The target is YmaF from Eubacteriales, possibly a single domain of it: MNPHIHEYKIDSKTSKGHKHKVKGYTDSMLGINSFHIHFFYGVSSYSNHTHYFSGFTGFPIKTANGHVHKIEDILETNNLHEHLLSGYTYEDIAYINRPKLKGAFI

The starting binder is an antibody Fv: VH: EVQLVESGGGLVQPGGSLRLSCAASGFSFRSYIMSWVRQAPGKGLEWVSLISQFSDVTYYADSVKGRFTISRDNSKNTLYLQMNSLRAEDTAVYYCAREKRLPIPNDEQVWGQGTLVTVSS VL: DIQMTQSPSSLSASVGDRVTITCQASQDINNRLNWYQQKPGKAPKLLIYDATSLQTGVPSRFSGSGSGTDFTFTISSLQPEDIATYYCQQYGNLPWTFGQGTKVEIK

The predicted pose of the binder on its target:
């Protein structure tokens, strides 16, 4: 299994009348083959406030051109509420093709 | 106050079973990845297992794979470790740990005080 | 599995001394390394995460450096309360693994 990452762009579930965009790139794979996962973390989009997020993806789900992973998480409580997150990554991107600025300037 | 309290340890014969519990309080349990870590008497630390927030991912050290099962009940704020086919080398203090959420500046990793499992014939 | 080789296994130093502990990973783990302190009869305590980041509330005499495979933990001026066993732990790949530990004593 070649080292790779995944892009994700997921809207959170609505909470307190609004939602946040959650986007970024995962860390490189953890584990091997069909039992690998990815760490993801960051800060949600601004909607008068933000939420931190951090978690592991699910196991790989095979697609025609590669694989994706399920993302389920709870955005960190802020402003007395939290948001559920449920979605999927985009297909795998070889690590050598990763965005060079990921994590360096956030 | 954030707390983790392990229970369920004790003396057991080789080949026997035990179920450890870790009761969590003072934080949003379902938001955290949880781990079990063990330490044999007079020895170093050994990571045993982890479980994701919604139990869709579990991982095990090779030394326990197939014999131990990690689980959690988010409605009861409790982490579990089912240990089957126990061996003498499983004798250790077992800690549960709440893993740090990296982007949160003041978030902490939290450990319980441990529960002793002794496997002896 | 990624093997973590920690050095030395024990050391003895005087109060005020600079103490250095090294940890070598068998594979590149980027910056995914923690340092822990464990006092007798207590659970481990996270001191440093991501190789160099000081956990909130940890005294500034503790520091970490390195990336890739070679990592160093330093106590700039050893204090009596620093008597403990110190562990490195990688989380760059599963399964997560610890070094064998370094016992630090005051002579």
């Amino acid at each position: 299994m070649n080292p790779h990452i995944h892009e994700y762009k997921i809207d959170s579930k609505t909470s307190k009348g609004h939602k946040h965009k959650v986007k970024g790139y995962t860390d490189s794979m953890l584990g091997i083959n069909s039992f690998h996962i990815h760490f993801f973390y960051g800060v949600s989009s601004y909607s008068n406030h933000t939420h931190y997020f951090s978690g592991f993806t699910g196991f790989p789900i095979k697609t025609a051109n590669g694989h994706v992973h399920k993302i389920e998480d709870i955005l960190e409580t802020n402003n007395l509420h939290e948001h559920l997150l449920s979605g999927y990554t985009y297909e795998d991107i070889a690590y050598i093709n990763r965005p060079k600025l990921k994590g360096a300037f956030i | 106050e954030v707390q983790l309290v392990e229970s369920g340890g004790g003396l057991v014969q080789p080949g026997g079973s035990l179920r450890l519990s870790c009761a969590a309080s003072g934080f949003s349990f379902r938001s955290y990845i949880m781990s079990w870590v063990r330490q044999a008497p007079g020895k170093g630390l050994e990571w045993v297992s982890l479980i994701s927030q919604f139990s869709d991912v579990t991982y095990y050290a090779d030394s326990v794979k197939g014999r131990f099962t990690i689980s959690r009940d988010n409605s009861k704020n409790t982490l579990y470790l089912q240990m089957n086919s126990l061996r003498a080398e499983d004798t250790a203090v077992y800690y549960c740990a709440r893993e740090k959420r990296l982007p949160i500046p003041n978030d902490e990793q939290v450990w319980g005080q441990g529960t002793l499992v002794t496997v002896s014939s | 599995d990624i093997q973590m080789t920690q050095s030395p296994s024990s050391l003895s130093a005087s109060v005020g001394d600079r103490v250095t502990i090294t940890c070598q990973a068998s594979q590149d783990i980027n910056n995914r390394l923690n340092w822990y302190q464990q006092k007798p009869g207590k659970a481990p305590k996270l001191l440093i995460y991501d190789a160099t980041s000081l956990q909130t509330g940890v005294p500034s005499r503790f520091s970490g450096s390195g990336s890739g495979t070679d990592f160093t933990f330093t106590i700039s001026s050893l204090q009596p309360e620093d008597i403990a066993t110190y562990y490195c732990q990688q989380y760059g790949n599963l399964p997560w693994t610890f070094g064998q530990g370094t016992k630090v004593e005051i002579k």

The site spans target strands bearing I37, F39, Y41, Y52 and F56, with the acidic D27, E72, D73, E76 and E82 also within the binder's reach. Binder residues are always marked heavy or light, unmarked residues are the target's, and numbering is sequential along each chain. All structures and binding outcomes here are computed, and none has been measured. Each design is compared with the incumbent, the best design so far.

## Design 1

What does heavy I33->L + heavy Y59->Q + heavy I104->K do, with one mutation in each heavy CDR?

Prediction: It destabilizes the complex. Originally heavy I33 rests on G55 and F56, heavy I104 on Y52 and E76, and heavy Y59 on F35, I37 and F59, with a hydrogen bond to the F35 backbone. The mutant cannot be placed reliably, and no mutation can be singled out. The starting design remains the incumbent.

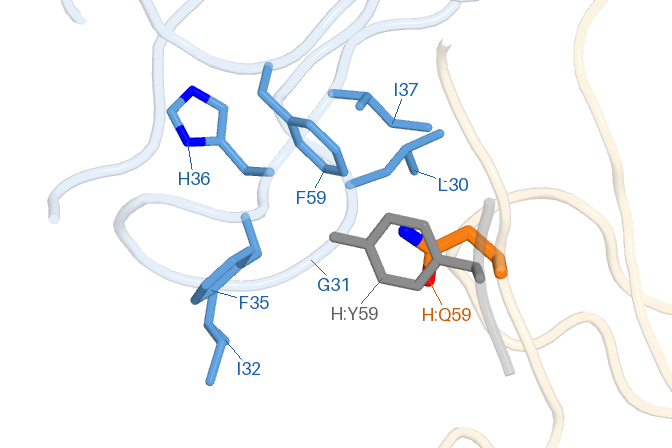
Heavy Y59->Q near F35, I37 and F59, with the old side chain gray, the new one orange and target residues blue. The close-ups each come from a single predicted structure, whose polar contacts are dashed; only those that persist from model to model count as bonds in the text.

## Design 2

How does heavy L102->P fare in CDR-H3?

Prediction: It scores below the incumbent and is dropped. The leucine lies against F39, while the proline variant yields no trustworthy pose. Proline restricts the backbone, which this version of the loop may not accommodate.

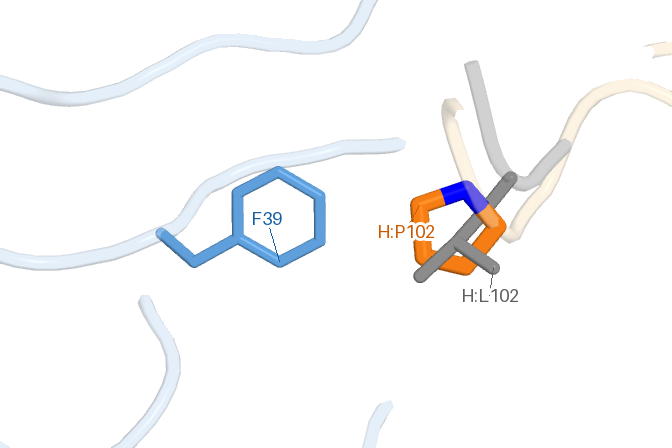
Heavy L102->P beside F39.

## Design 3

What follows from heavy S31->F in CDR-H1?

Prediction: Affinity is expected to stay about level, so the incumbent stands. Serine only grazes I74, whereas phenylalanine leans on I74 and E76. Elsewhere, heavy P103 gains G42, but heavy Y59 loses its packing with F35 and heavy I104 with E76. The gains and losses may cancel.

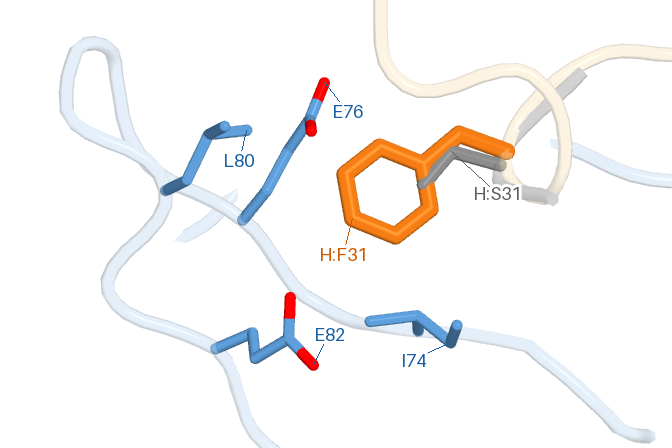
Heavy S31->F with I74, E76 and E82.

## Design 4

What is the effect of light G92->N in CDR-L3?

Prediction: It is computed to be strongly unfavorable and is discarded. The glycine just brushes L30, and the asparagine variant has no dependable pose. So slight a contact does not explain so large a drop.

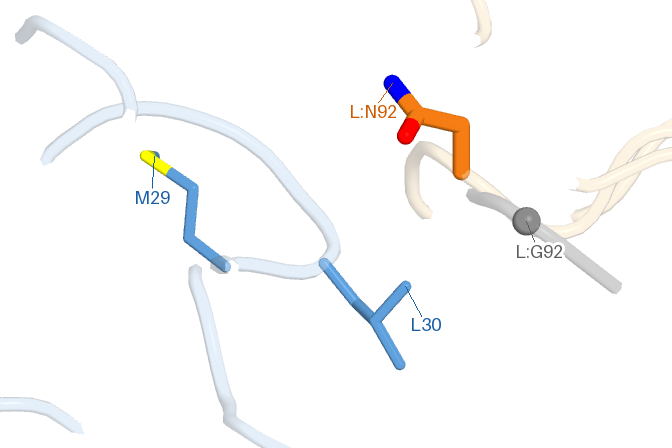
Light G92->N near M29 and L30.

## Design 5

And the neighboring CDR-L3 mutation, light N93->M?

Prediction: It greatly diminishes predicted binding and is not kept. The asparagine hydrogen-bonds to the G31 backbone, a role methionine's side chain cannot fill. That loss is a plausible cause, though the mutant's placement is too uncertain to confirm it.

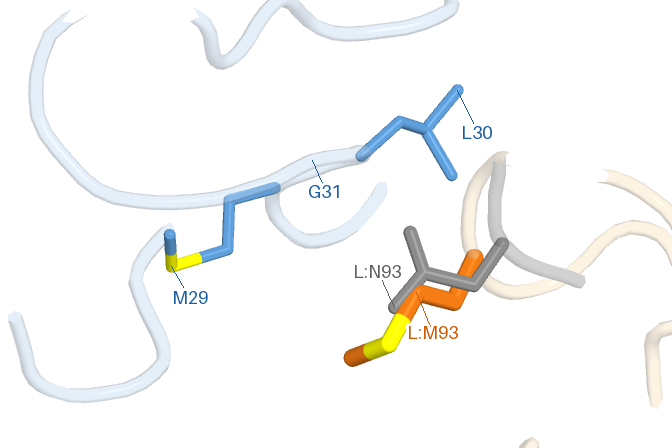
Light N93->M near M29, L30 and G31.

## Design 6

What does heavy Q53->K do in CDR-H2?

Prediction: It stabilizes the complex and becomes the incumbent. Glutamine hydrogen-bonds to D73 and the S54 backbone. Lysine keeps the backbone bond, lies along D73 and forms a salt bridge with it. Heavy R101 also gains a bridge to E76, and heavy D56 no longer sits close to the like-charged E72. Positive charge appears to suit this acidic patch.

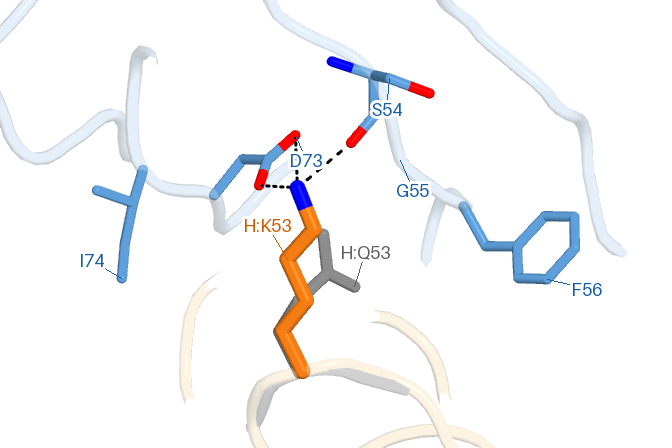
Heavy Q53->K with S54 and D73.

## Design 7

How does light R32->I in CDR-L1 compare?

Prediction: It is expected to reduce affinity, and the arginine stays. Arginine makes a salt bridge with D27 and a hydrogen bond to Y41, while isoleucine makes no lasting target contact. Reaching these partners probably takes a long, polar side chain.

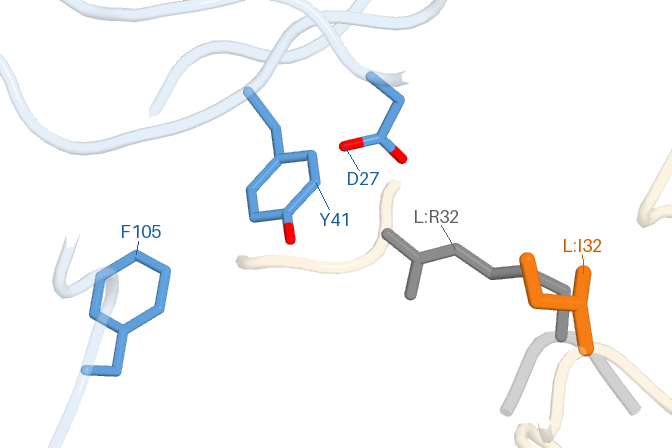
Light R32->I with D27 and Y41.

## Design 8

What happens with light G92->W in CDR-L3?

Prediction: It scores about even with the incumbent and is not adopted. Where glycine skims L30, tryptophan settles against S28 and Y95, and light N30 gains a hydrogen bond to Y95. Since this much larger residue is tolerated, bulk alone is unlikely to explain the earlier asparagine result.

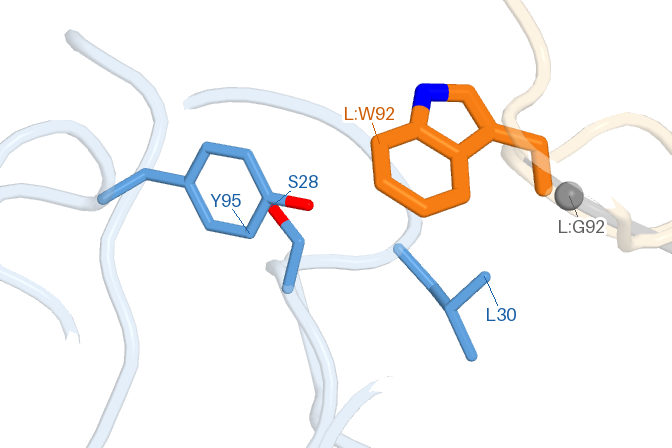
Light G92->W with S28, L30 and Y95.

## Design 9

What comes of heavy L102->P + heavy P103->G + light Y91->F, in the two CDR3 loops?

Prediction: The combination boosts predicted binding, and all three mutations carry forward. Heavy P102 keeps the leucine's contact with F39, adds Y41, and hydrogen-bonds through its backbone to S54. Heavy G103 gives up most of the old proline's packing on Y41, G42, Y52 and S54. Light position 91 barely reaches L30 either way.

Heavy L102->P scored lower alone, so a flexible neighboring glycine may let the proline fit. That is unproven, because light F91 and heavy K53 are also present now.

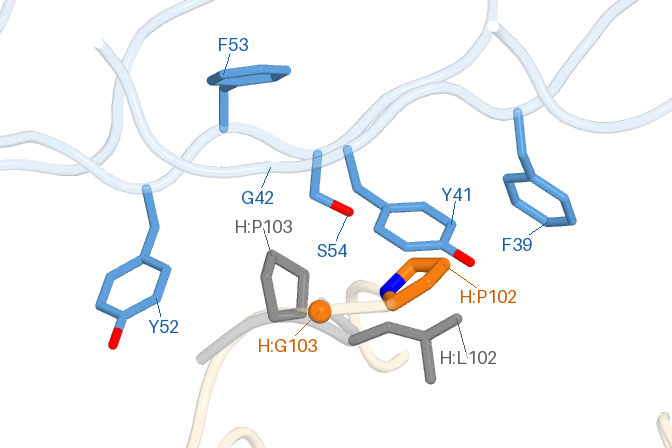
Heavy L102->P + heavy P103->G with F39, Y41, Y52 and S54.

## Design 10

What does heavy R30->S + heavy Y59->S + light R32->S do, across CDR-H1, CDR-H2 and CDR-L1?

Prediction: It severely destabilizes the complex and is dropped. In the incumbent, heavy R30 bridges to E82, light R32 bridges to D27, and heavy Y59 rests on F35 and F59. Serine is uncharged and probably too short for these roles. No credible pose emerges, and the loss cannot be divided among the three.

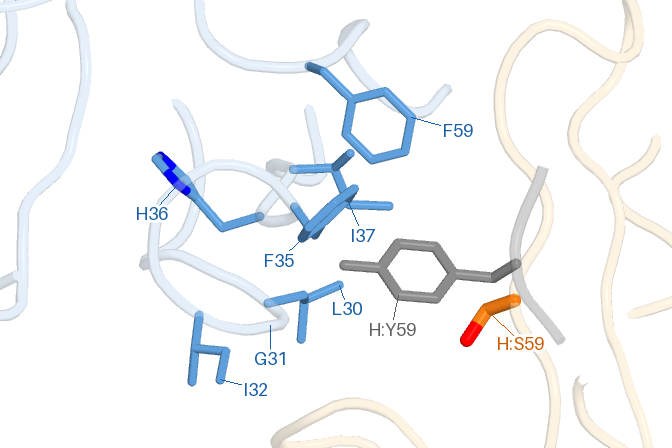
Heavy Y59->S near F35, I37 and F59.

## Design 11

How does heavy R30->K + heavy T58->D + heavy Y59->W fare, in CDR-H1 and CDR-H2?

Prediction: It is computed to be roughly neutral, leaving the incumbent in place. Heavy K30 preserves the arginine's contacts with I74 and E82, and heavy position 58 still only grazes F59. Heavy W59 loses the bond to the F35 backbone but extends its packing to G31 and H36. Keeping the positive charge and the aromatic ring may explain the tolerance.

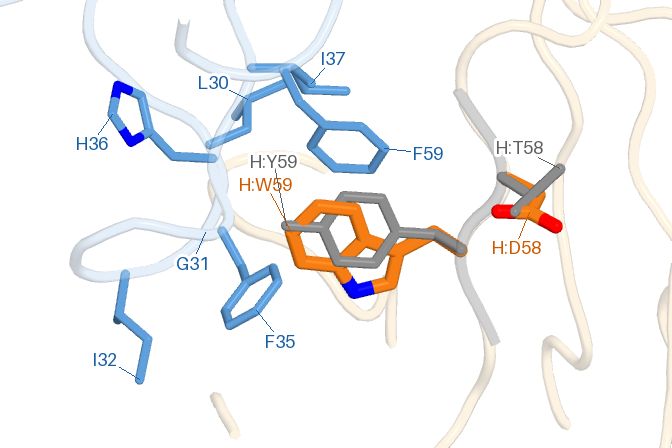
Heavy T58->D + heavy Y59->W with G31, F35, H36 and F59.

## Design 12

What about heavy R30->N + light S53->N + light L94->P, in CDR-H1, CDR-L2 and CDR-L3?

Prediction: Expected affinity hardly moves, and the mutations are not kept. Heavy N30 loses the E82 bridge and most contact with I74. Light position 53 has no stable contact before or after. Light P94 touches G31 instead of I37, which heavy Y59 picks up. The bridge from heavy R30 thus looks dispensable, unless the other changes compensate.

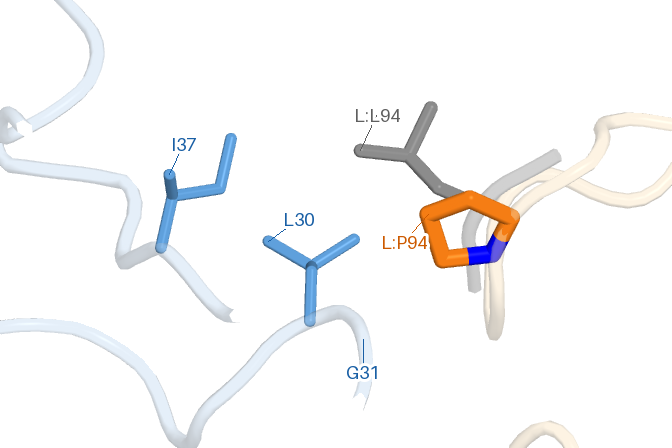
Light L94->P with L30, G31 and I37.

## Design 13

What does heavy S31->R do in CDR-H1?

Prediction: It is expected to enhance affinity and becomes the incumbent. In place of serine's faint contact with I74, arginine forms salt bridges with E76 and E82 and hydrogen bonds to T77 and the L75 backbone. Phenylalanine made no difference here earlier, so charge and hydrogen bonding probably matter more than size.

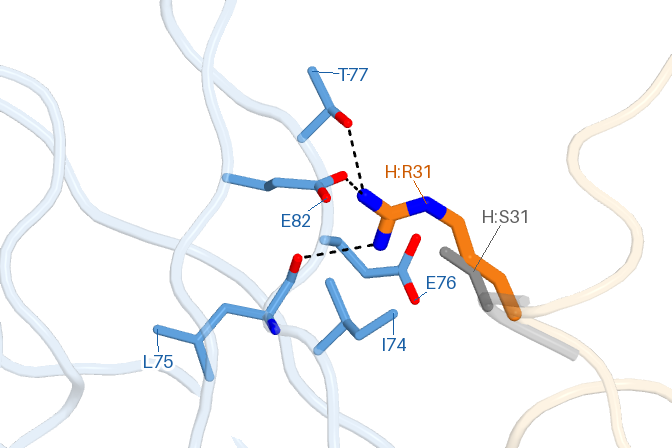
Heavy S31->R with L75, E76, T77 and E82.

## Design 14

How does heavy E99->M in CDR-H3 compare?

Prediction: It scores above the incumbent and replaces it. Glutamate has no steady partner on the target, whereas methionine nestles against F56 and F105. The pose shifts: heavy S35 and heavy V37 now engage the terminal I106, while heavy L50 and light W96 leave F56. Exchanging a charge for a hydrophobic side chain may help the target's C-terminal tail settle between the antibody chains.

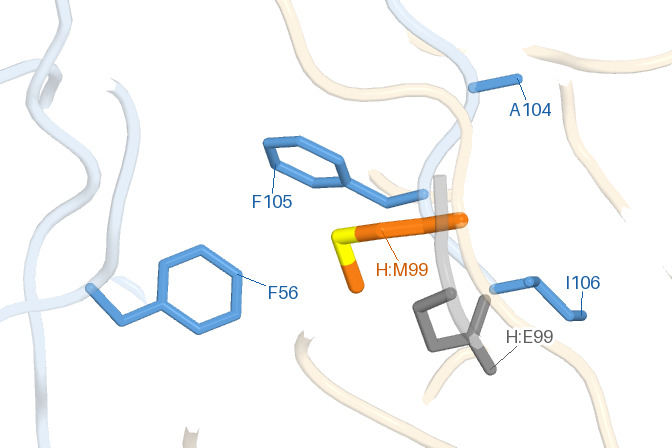
Heavy E99->M with F56, F105 and I106.

## Design 15

What is the effect of heavy P102->R in CDR-H3?

Prediction: It is computed to be unfavorable, so the proline stays. Arginine retains F39, Y41 and the backbone bond to S54, and adds a salt bridge with D27. However, it loses the proline's packing on L101, G103 and F105. The pose moves, and heavy S35, heavy V37 and heavy A97 all release I106. The new bridge apparently cannot offset the loosened tail.

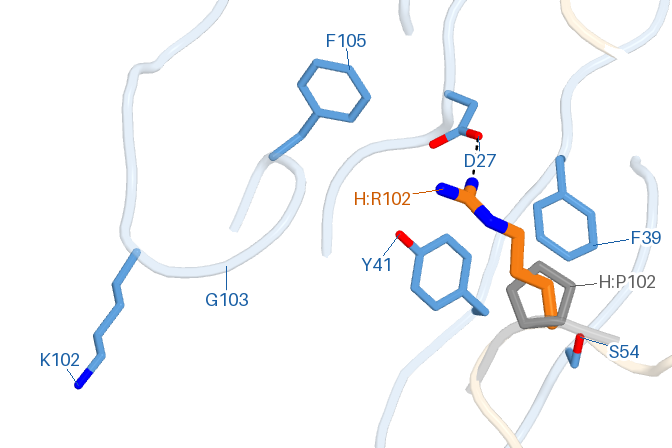
Heavy P102->R with D27, F39, Y41 and F105.

## Design 16

What happens with heavy V57->E in CDR-H2?

Prediction: It sharply diminishes predicted binding and is discarded. Valine sits against I37, G58 and F59. Glutamate keeps the last two and bonds to the F59 backbone, but loses I37. Light L94 also loses I37, although heavy Y59 gains it. The likely cost is placing a carboxylate, which prefers water, on a hydrophobic patch.

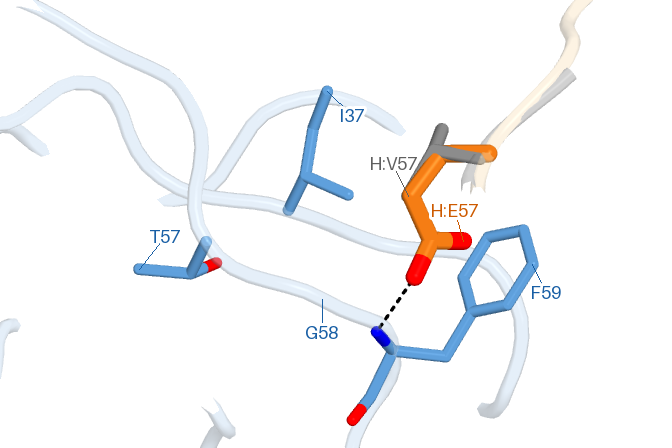
Heavy V57->E with I37, G58 and F59.

## Design 17

How does heavy I104->R fare in CDR-H3?

Prediction: It is expected to reduce affinity and is not kept. Isoleucine lies against Y52, S54 and E76. Arginine keeps Y52, hydrogen-bonds to S54 and bridges to E76. Yet heavy P102 loses its backbone bond to S54, heavy P105 leaves Y52, and heavy K100 leaves G103. The longer side chain seems to unsettle the surrounding loop.

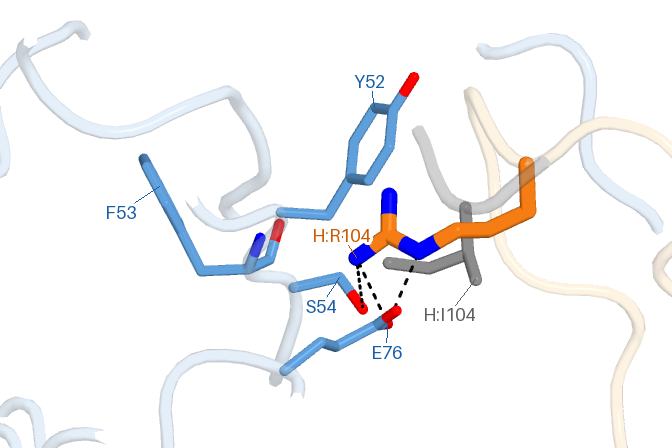
Heavy I104->R with Y52, S54 and E76.

## What the predictions favor

Design 14 is the best overall and scores far above the start. It carries heavy S31->R + heavy Q53->K + heavy E99->M + heavy L102->P + heavy P103->G + light Y91->F.

Its sequence is: VH: EVQLVESGGGLVQPGGSLRLSCAASGFSFRRYIMSWVRQAPGKGLEWVSLISKFSDVTYYADSVKGRFTISRDNSKNTLYLQMNSLRAEDTAVYYCARMKRPGIPNDEQVWGQGTLVTVSS VL: DIQMTQSPSSLSASVGDRVTITCQASQDINNRLNWYQQKPGKAPKLLIYDATSLQTGVPSRFSGSGSGTDFTFTISSLQPEDIATYYCQQFGNLPWTFGQGTKVEIK

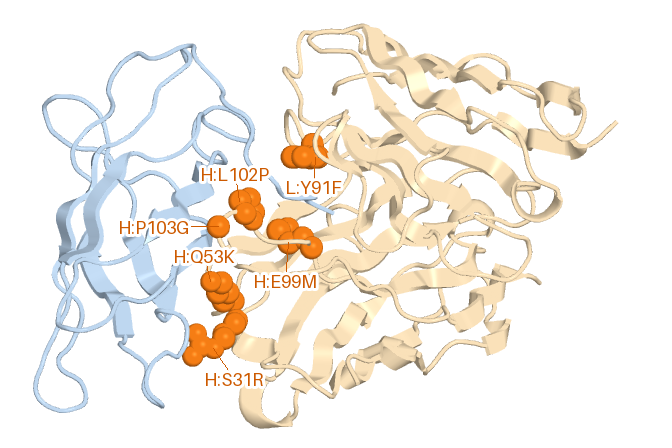
The whole final complex, with the target pale blue, the binder pale orange and side chains that differ from the start as orange spheres.

At the target's acidic edge, the predictions favor long, positive side chains: heavy K53 for D73, and heavy R31 for E76 and E82. Light R32 serves D27 similarly, while heavy position 30 appears more forgiving.

On the hydrophobic face, they favor nonpolar or aromatic partners: heavy V57 on I37, heavy Y59 or tryptophan on F35 and F59, and heavy I104 on Y52. Heavy P102 suits F39 and Y41, though it is favored only in designs that also carry heavy G103, heavy K53 and light F91. Heavy M99 links F56 to F105 of the tail, which is modelled between the two chains, with I106 against heavy V37, heavy W111, light W96 and light F98.

The predictions argue against an acid at heavy position 57, asparagine at light position 92, and hydrophobic replacements for light R32 or light N93. They also disfavor arginine at heavy positions 102 and 104, where a new salt bridge comes at the expense of existing packing.